# Fitting a minibinder to an HPr domain

How does a binder cover a greasy patch that has a polar rim? On this target, an HPr domain-containing protein, isoleucine, methionine and phenylalanine side chains lie exposed beside loops bearing hydroxyl, amide and acidic groups. A 90-residue helical minibinder meets the site with its second and third helices.

Target sequence: MTKYTVLLNSIEKIKAFVKTITRYPYDFDLVSGRYTIDAKSIMGIFSLDLSCPLELCVYSDGDEKLKEELAPYLEKKGA

Starting binder: SRLRKIFDEKADEVETLEDFEELVVSIMDYMMKNVKSKKALKIFRDTMKRITKVIEKNKGASPEEFKKVLEEQVKELSKAVDEIEEIENN

Predicted structure:
Amino acid sequence: MTKYTVLLNSIEKIKAFVKTITRYPYDFDLVSGRYTIDAKSIMGIFSLDLSCPLELCVYSDGDEKLKEELAPYLEKKGA
Amino acid sequence: SRLRKIFDEKADEVETLEDFEELVVSIMDYMMKNVKSKKALKIFRDTMKRITKVIEKNKGASPEEFKKVLEEQVKELSKAVDEIEEIENN
Repeated sequence: MTKYTVLLNSIEKIKAFVKTITRYPYDFDLVSGRYTIDAKSIMGIFSLDLSCPLELCVYSDGDEKLKEELAPYLEKKGA
Repeated sequence: SRLRKIFDEKADEVETLEDFEELVVSIMDYMMKNVKSKKALKIFRDTMKRITKVIEKNKGASPEEFKKVLEEQVKELSKAVDEIEEIENN
């Protein structure tokens, strides 16, 4: 399992994010406080507070191609 | 209102999950750009939590049954739109 911190603060990012991760066979969870949802579910994403950074849990043994494709969604330090 | 117009333009065309998702995406785009009320934002998030649970519970349903489920969720979303508009207009 690999963890990332993502910020999904626009509809364009949300749509691209879901499209990207849907191409992978892994389980993806987004965590916001006590809430956990399937990150591949765009409607589940909309139930979270998207103004805040979210924890992305990826259930894989490290995928370098995925890591590169997730870079646009990662929280930037100082943002 | 503009939120009501967004809803009405797409709501009658909802037959599949993809159609419903496009409706919700359009509403969310409006909400993220135009709505600052924490109360209105919470109404939308809570509505989406309830809708998502119903859809997940019914993923095994036949296409005809699932379409009926979606029609019910469109009605739930319409109620949320009314509540949000009331807050934003007053």

All structures here are computed, and each effect comes from comparing predicted complexes, not from measurement. Mutations are always in the binder. Each mutant is built on, and compared with, the best design so far, called the incumbent.

## The two contacting helices

The binder's Met28 lies against target Ile11, Phe46 and Leu50, and its Arg45 against target Ser47, Leu48 and Asp49. If you tried M28R+R45L, what would you expect for binding?

Result: A steep predicted decline. Both replacements keep those neighbours, and Arg28 adds a hydrogen bond to the backbone of target Phe46. However, the pair moves a positive charge away from an aspartate and into greasy surroundings, and either change could be costly.

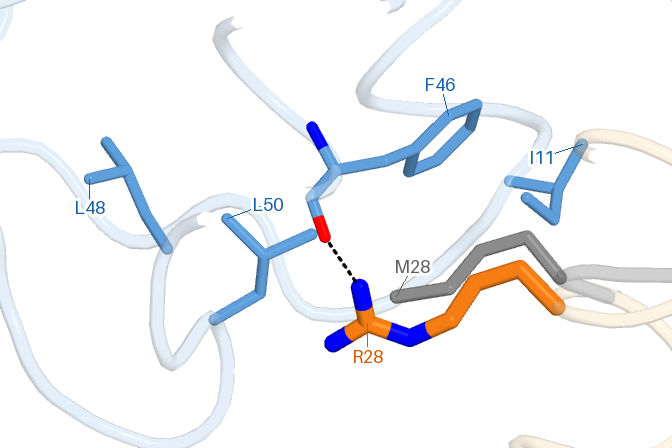
M28R near target Ile11, Phe46, Leu48 and Leu50, with the old side chain gray, the new one orange and target residues blue. Throughout, dashed lines are the polar contacts of just the one model drawn; the text counts only contacts that most of the models share.

Binder Glu21 rests on target Ile42 and Met43. How would E21F change the interaction?

Result: It is predicted to weaken it. Phe21 touches the same residues, while binder Ile55 loses target Met43. The rigid ring may disturb nearby packing, despite its hydrophobic neighbours.

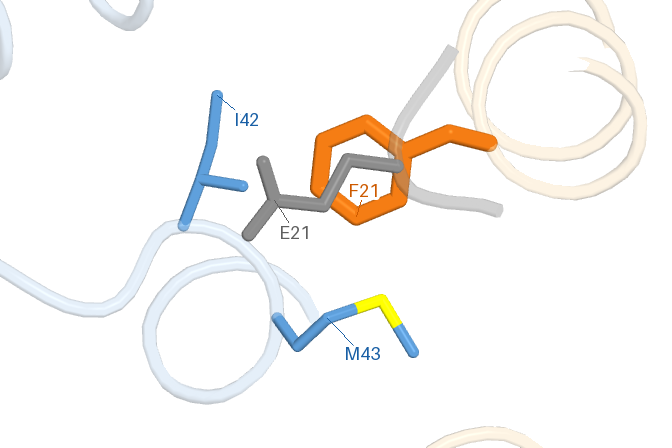
E21F beside target Ile42 and Met43.

Binder Val25 touches target Ile11 and Phe46, and binder Met48 touches target Met43, Phe46 and Ser47. Does V25D+M48Y sacrifice binding strength?

Result: Yes, heavily, in the prediction. The mutant has no reliable placement on the target, so its contacts cannot be read. Burying an acid or crowding in a tyrosine could each be responsible.

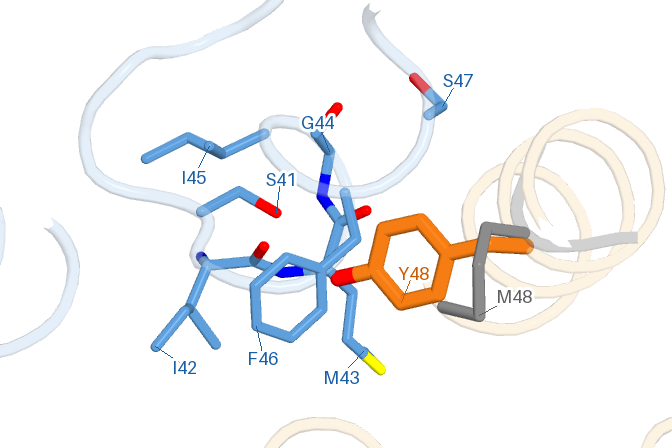
M48Y, laid onto the earlier design's pose, with target residues Ser41 through Ser47.

Binder Lys49 meets target Tyr35 and Ser47, whereas binder Glu64 has no lasting contact. Is binding preserved, improved or reduced following K49R+E64K?

Result: Predicted binding improves, and this mutant becomes the incumbent. Arg49 keeps lysine's partners and hydrogen-bonds to the backbone of target Ser47, while Lys64 stays off the target. The new bond is a plausible cause, though the mutations are not tested separately.

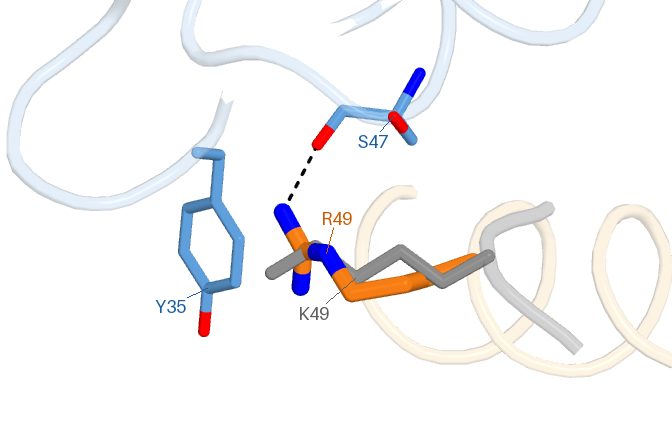
K49R beside target Tyr35 and Ser47.

Binder Thr16 sits in a loop with no consistent target contact, and Val25 lies on target Ile11 and Phe46. Is binding lower or higher after T16N+V25I?

Result: Neither; it is computed to be essentially the same, so the incumbent stays. Asn16 remains uninvolved, and the longer Ile25 also reaches target Ile42 without evident benefit.

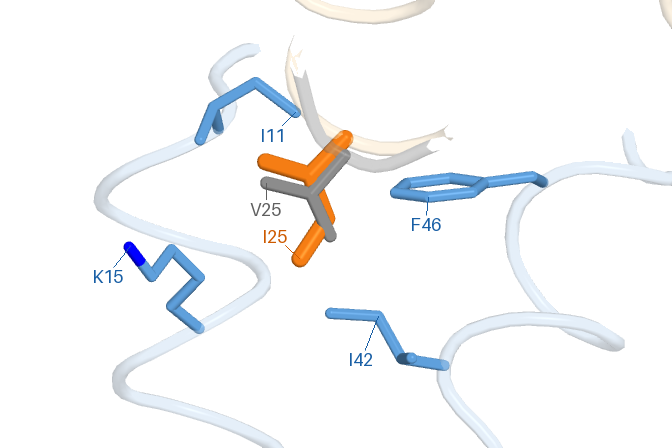
V25I among target Ile11, Lys15, Ile42 and Phe46.

## Around the target's Ser47 and Asp49

Binder Asp29 touches target Ile11, close to the like charge of target Glu12. Binder Arg45 spans the target from Ser47 to Asp49. With D29G+R45E, is binding tightened or loosened?

Result: Greatly loosened, by the look of the model. Gly29 only grazes Ile11, and Glu45 puts a negative charge near Asp49. One possible repulsion is traded for another, and glycine may also destabilize its helix.

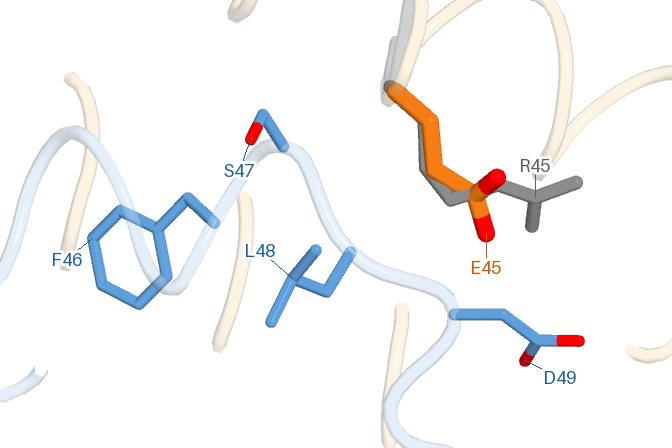
R45E beside target Phe46, Ser47, Leu48 and Asp49.

Binder Val25 covers target Ile11 and Phe46, while Arg45 follows the target's Ser47, Leu48 and Asp49. What would you anticipate from V25S+R45F?

Result: A large drop in predicted binding. Ser25 merely brushes target Ile11, Lys15 and Phe46, and Phe45 loses Ser47. Binder Thr52 gains a hydrogen bond to the backbone of target Met43, apparently too little to offset thinner packing and the missing charge.

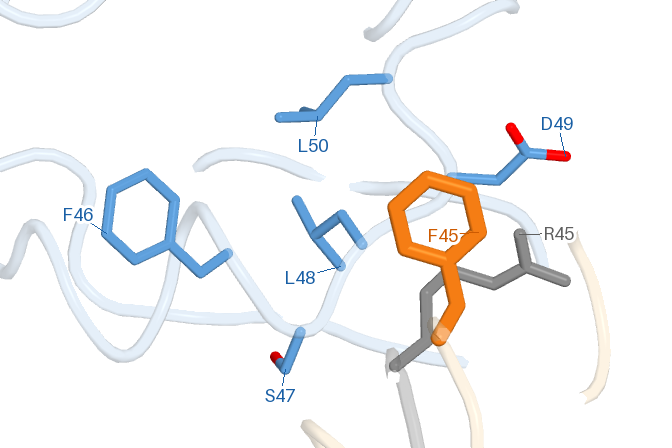
R45F with target residues Phe46 through Leu50.

Binder Asp29 sits on target Ile11, and Arg49 contacts target Tyr35 and bonds to Ser47. How would D29L+R49M alter the interaction?

Result: It would weaken it sharply, according to the model. Leu29 still touches Ile11 and removes the acid near target Glu12, but Met49 cannot make arginine's hydrogen bond. Binder Met32 also shifts from target Ile14 and Leu50 toward Ile11, so the damage may have several sources.

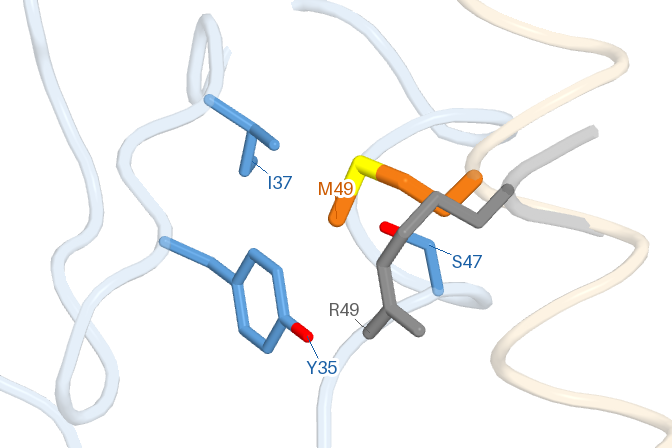
R49M near target Tyr35, Ile37 and Ser47.

Binder Met28 nestles among target Ile11, Phe46 and Leu50, and Arg45 runs alongside target Ser47 to Asp49. Does M28F+R45K cost binding strength?

Result: Yes, a great deal of predicted strength. Phe28 additionally reaches target Ile14, but binder Met32 loses target Ser10, Ile14 and Leu50, as though displaced by the ring. Lys45 keeps the charge yet makes only faint contact.

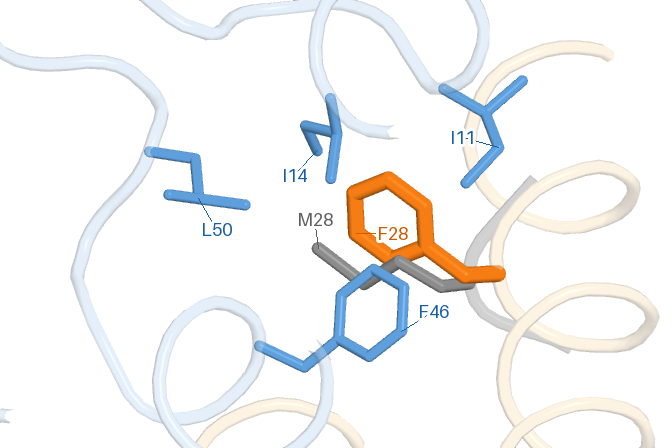
M28F among target Ile11, Ile14, Phe46 and Leu50.

Binder Arg45 reaches target Ser47, Leu48 and Asp49 from within the third helix. Is binding preserved, improved or reduced by R45P alone?

Result: Strongly reduced, in the prediction. Pro45 retains Ser47 and Leu48 but loses Asp49. Proline also lacks the backbone NH that a helix uses, so this loss may reflect distortion as well as the absent arginine.

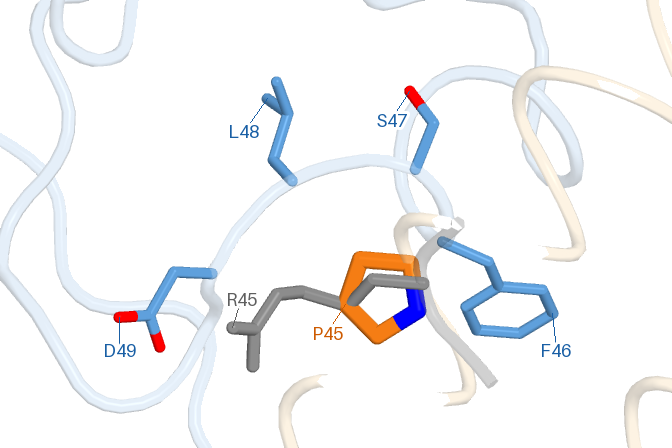
R45P next to target Phe46, Ser47, Leu48 and Asp49.

## The patch around the target's Phe46

Binder Val24 touches target Phe46, and Val25 touches target Ile11 and Phe46. Is binding lower or higher after V24L+V25I?

Result: Higher, as computed, and both mutations join the incumbent. Leu24 extends to target Met43, which binder Glu21 relinquishes, and Ile25 extends to target Ile42. Slightly larger aliphatic groups probably cover the patch more fully, although V25I brought no gain when paired with T16N.

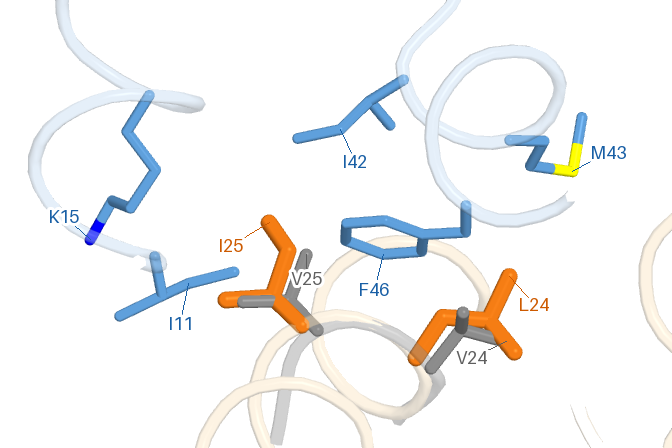
V24L+V25I against target Ile11, Lys15, Ile42, Met43 and Phe46.

Binder Ile25 now contacts target Ile11, Ile42 and Phe46, and binder Ile55 contacts target Met43. Does I25L+I55L tighten or loosen binding?

Result: It loosens modelled binding considerably. Both leucines keep those partners, Leu25 adds target Lys15, and binder Glu21 loses target Ile42. The contacts hardly explain so large a fall; the position of the side-chain branch may matter.

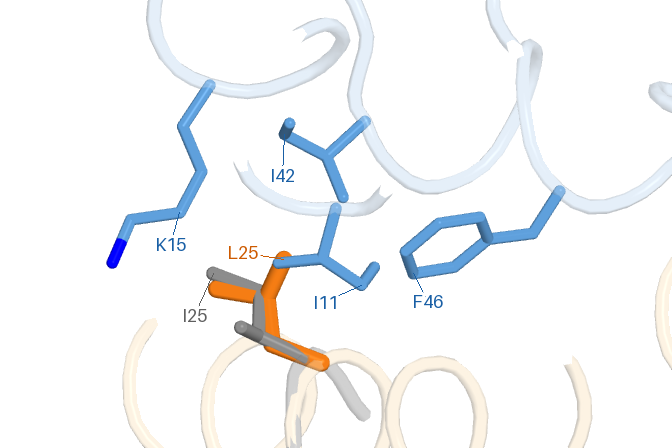
I25L among target Ile11, Lys15, Ile42 and Phe46.

Binder Met28 is in contact with target Ile11, Phe46 and Leu50. If you tried M28Q, what outcome would you expect?

Result: A predicted improvement, which is carried forward. Gln28 keeps Ile11 and Phe46, gives up Leu50 and shows no new hydrogen bond, so the contacts do not explain the gain. Perhaps a slim, neutral chain with a polar tip suits the patch's border.

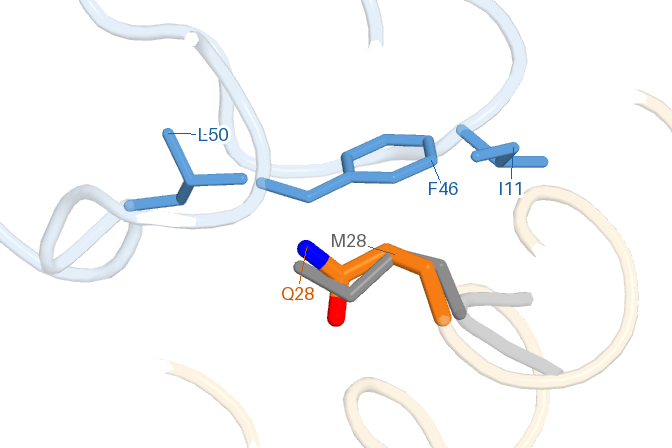
M28Q near target Ile11, Phe46 and Leu50.

## Around the target's Ile42 and Met43

In the incumbent, binder Glu21 leans on target Ile42. How would E21Q affect the interaction?

Result: The prediction shows little change, and Glu21 stays. Gln21 touches target Met43 instead. The negative charge seems dispensable here, which suggests that the earlier phenylalanine suffered from its bulk or greasiness.

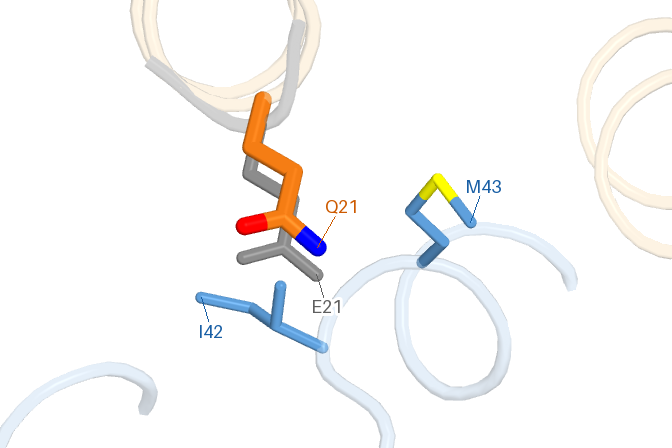
E21Q beside target Ile42 and Met43.

Binder Phe20 rests on target Met43, and Arg45 on target Ser47, Leu48 and Asp49. Is binding strength sacrificed with F20W+R45K?

Result: Yes, predicted strength falls steeply. Trp20 scarcely meets Met43, binder Met48 loses that residue, and Lys45 loses Ser47. A new salt bridge between binder Lys33 and target Glu12 does not compensate. Both R45K mutants fare badly, hinting that charge alone cannot replace arginine, but each carries a second mutation.

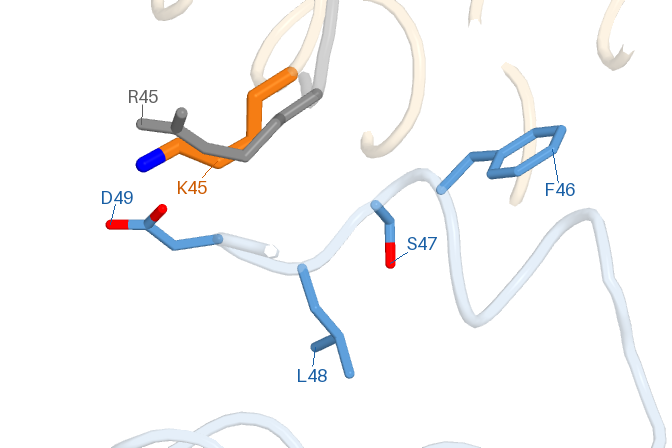
R45K beside target Phe46, Ser47, Leu48 and Asp49.

Binder Leu24 bridges target Met43 and Phe46. Is binding preserved, improved or reduced following L24N?

Result: Preserved, in the model, and Leu24 remains. Asn24 touches only Phe46. Binder Leu17 also loses target Met43, but Glu21 regains it, which may cushion the change.

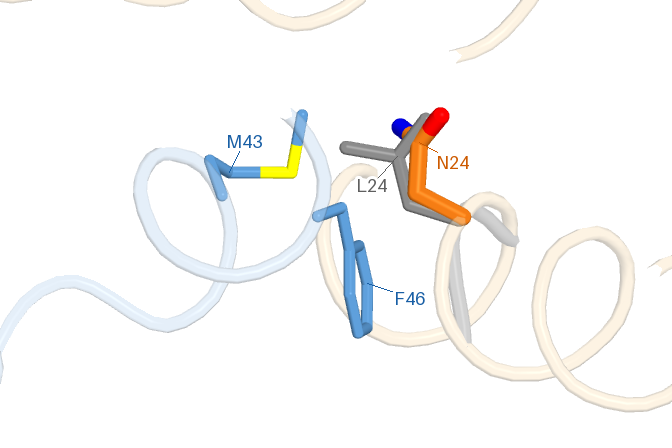
L24N near target Met43 and Phe46.

Binder Phe20 covers target Met43, while Ile25 sits among target Ile11, Ile42 and Phe46. Is binding lower or higher after F20I+I25F?

Result: Much lower, by prediction. Phe25 adds target Lys15, but Ile20 makes no stable contact, and binder Leu17 and Met48 both lose Met43. The shorter chain at 20 may uncover that methionine, or the ring at 25 may prop the surfaces apart.

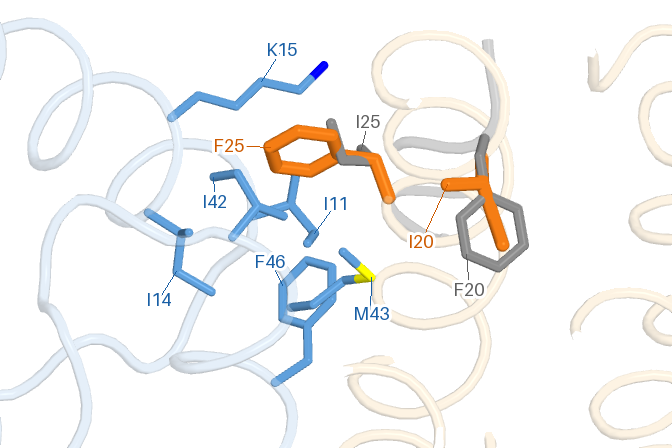
F20I+I25F with target Ile11, Ile14, Lys15, Ile42, Met43 and Phe46.

Binder Leu24 lies across target Met43 and Phe46. With L24V, which restores the starting residue, is binding tightened or loosened?

Result: Seemingly neither, in the prediction, so the incumbent stands. Val24 touches both residues, and binder Glu21 returns to Met43. Leucine is apparently unnecessary in this background, which cautions against crediting it alone for the V24L+V25I gain.

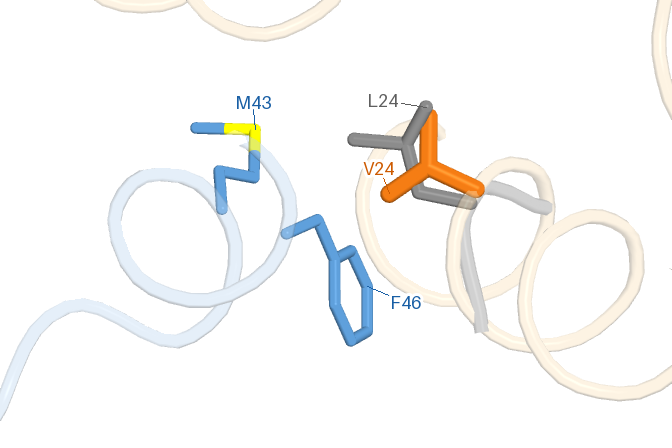
L24V near target Met43 and Phe46.

Binder Ile55 touches target Met43. What would you anticipate from I55V?

Result: Essentially no predicted change, and Ile55 is kept. Val55 has the same branching near the backbone and still reaches Met43, so the extra carbon seems to contribute little.

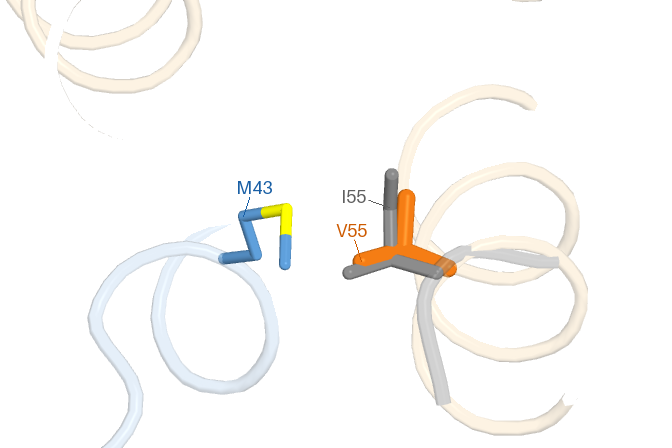
I55V beside target Met43.

## The whole interface

The best design overall carries V24L+V25I+M28Q+K49R+E64K. Its interface is modelled with confidence, and its predicted binding is far better than the starting binder's.

Final binder: SRLRKIFDEKADEVETLEDFEELLISIQDYMMKNVKSKKALKIFRDTMRRITKVIEKNKGASPKEFKKVLEEQVKELSKAVDEIEEIENN

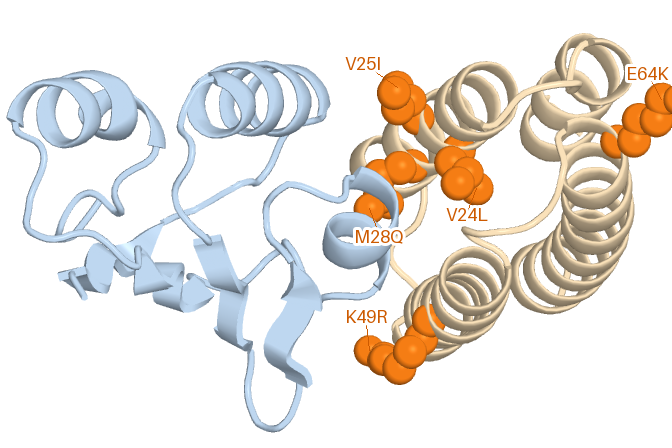
The final complex, with the target pale blue, the binder pale orange and side chains that differ from the start as orange spheres.

The predictions favor a closely fitted hydrophobic centre. Over target Ile11, Ile42 and Phe46, binder position 25 suits isoleucine or valine, and position 28 does better with glutamine than methionine. Binder Met32 covers the adjoining target Asn9, Ser10, Ile14 and Leu50. Target Met43 is surrounded by binder Leu17, Phe20, Leu24, Met48 and Ile55. There is latitude here: position 24 accepts valine or asparagine, 55 accepts valine, and nearby 21 accepts glutamine.

At the polar rim, the predictions favor arginine at binder position 45, along target Ser47 to Asp49, and at 49, beside target Tyr35 and bonded to the Ser47 backbone. Every mutant that replaces either arginine fares much worse, although only R45P does so without a second mutation.

The clearest things to avoid are proline at 45 and phenylalanine at 21. Paired mutations also counsel against an acid facing target Asp49, polar residues, leucine or phenylalanine at 25, and changing Phe20 or enlarging 28 or 48. Throughout, the predictions favor fit over sheer hydrophobic bulk.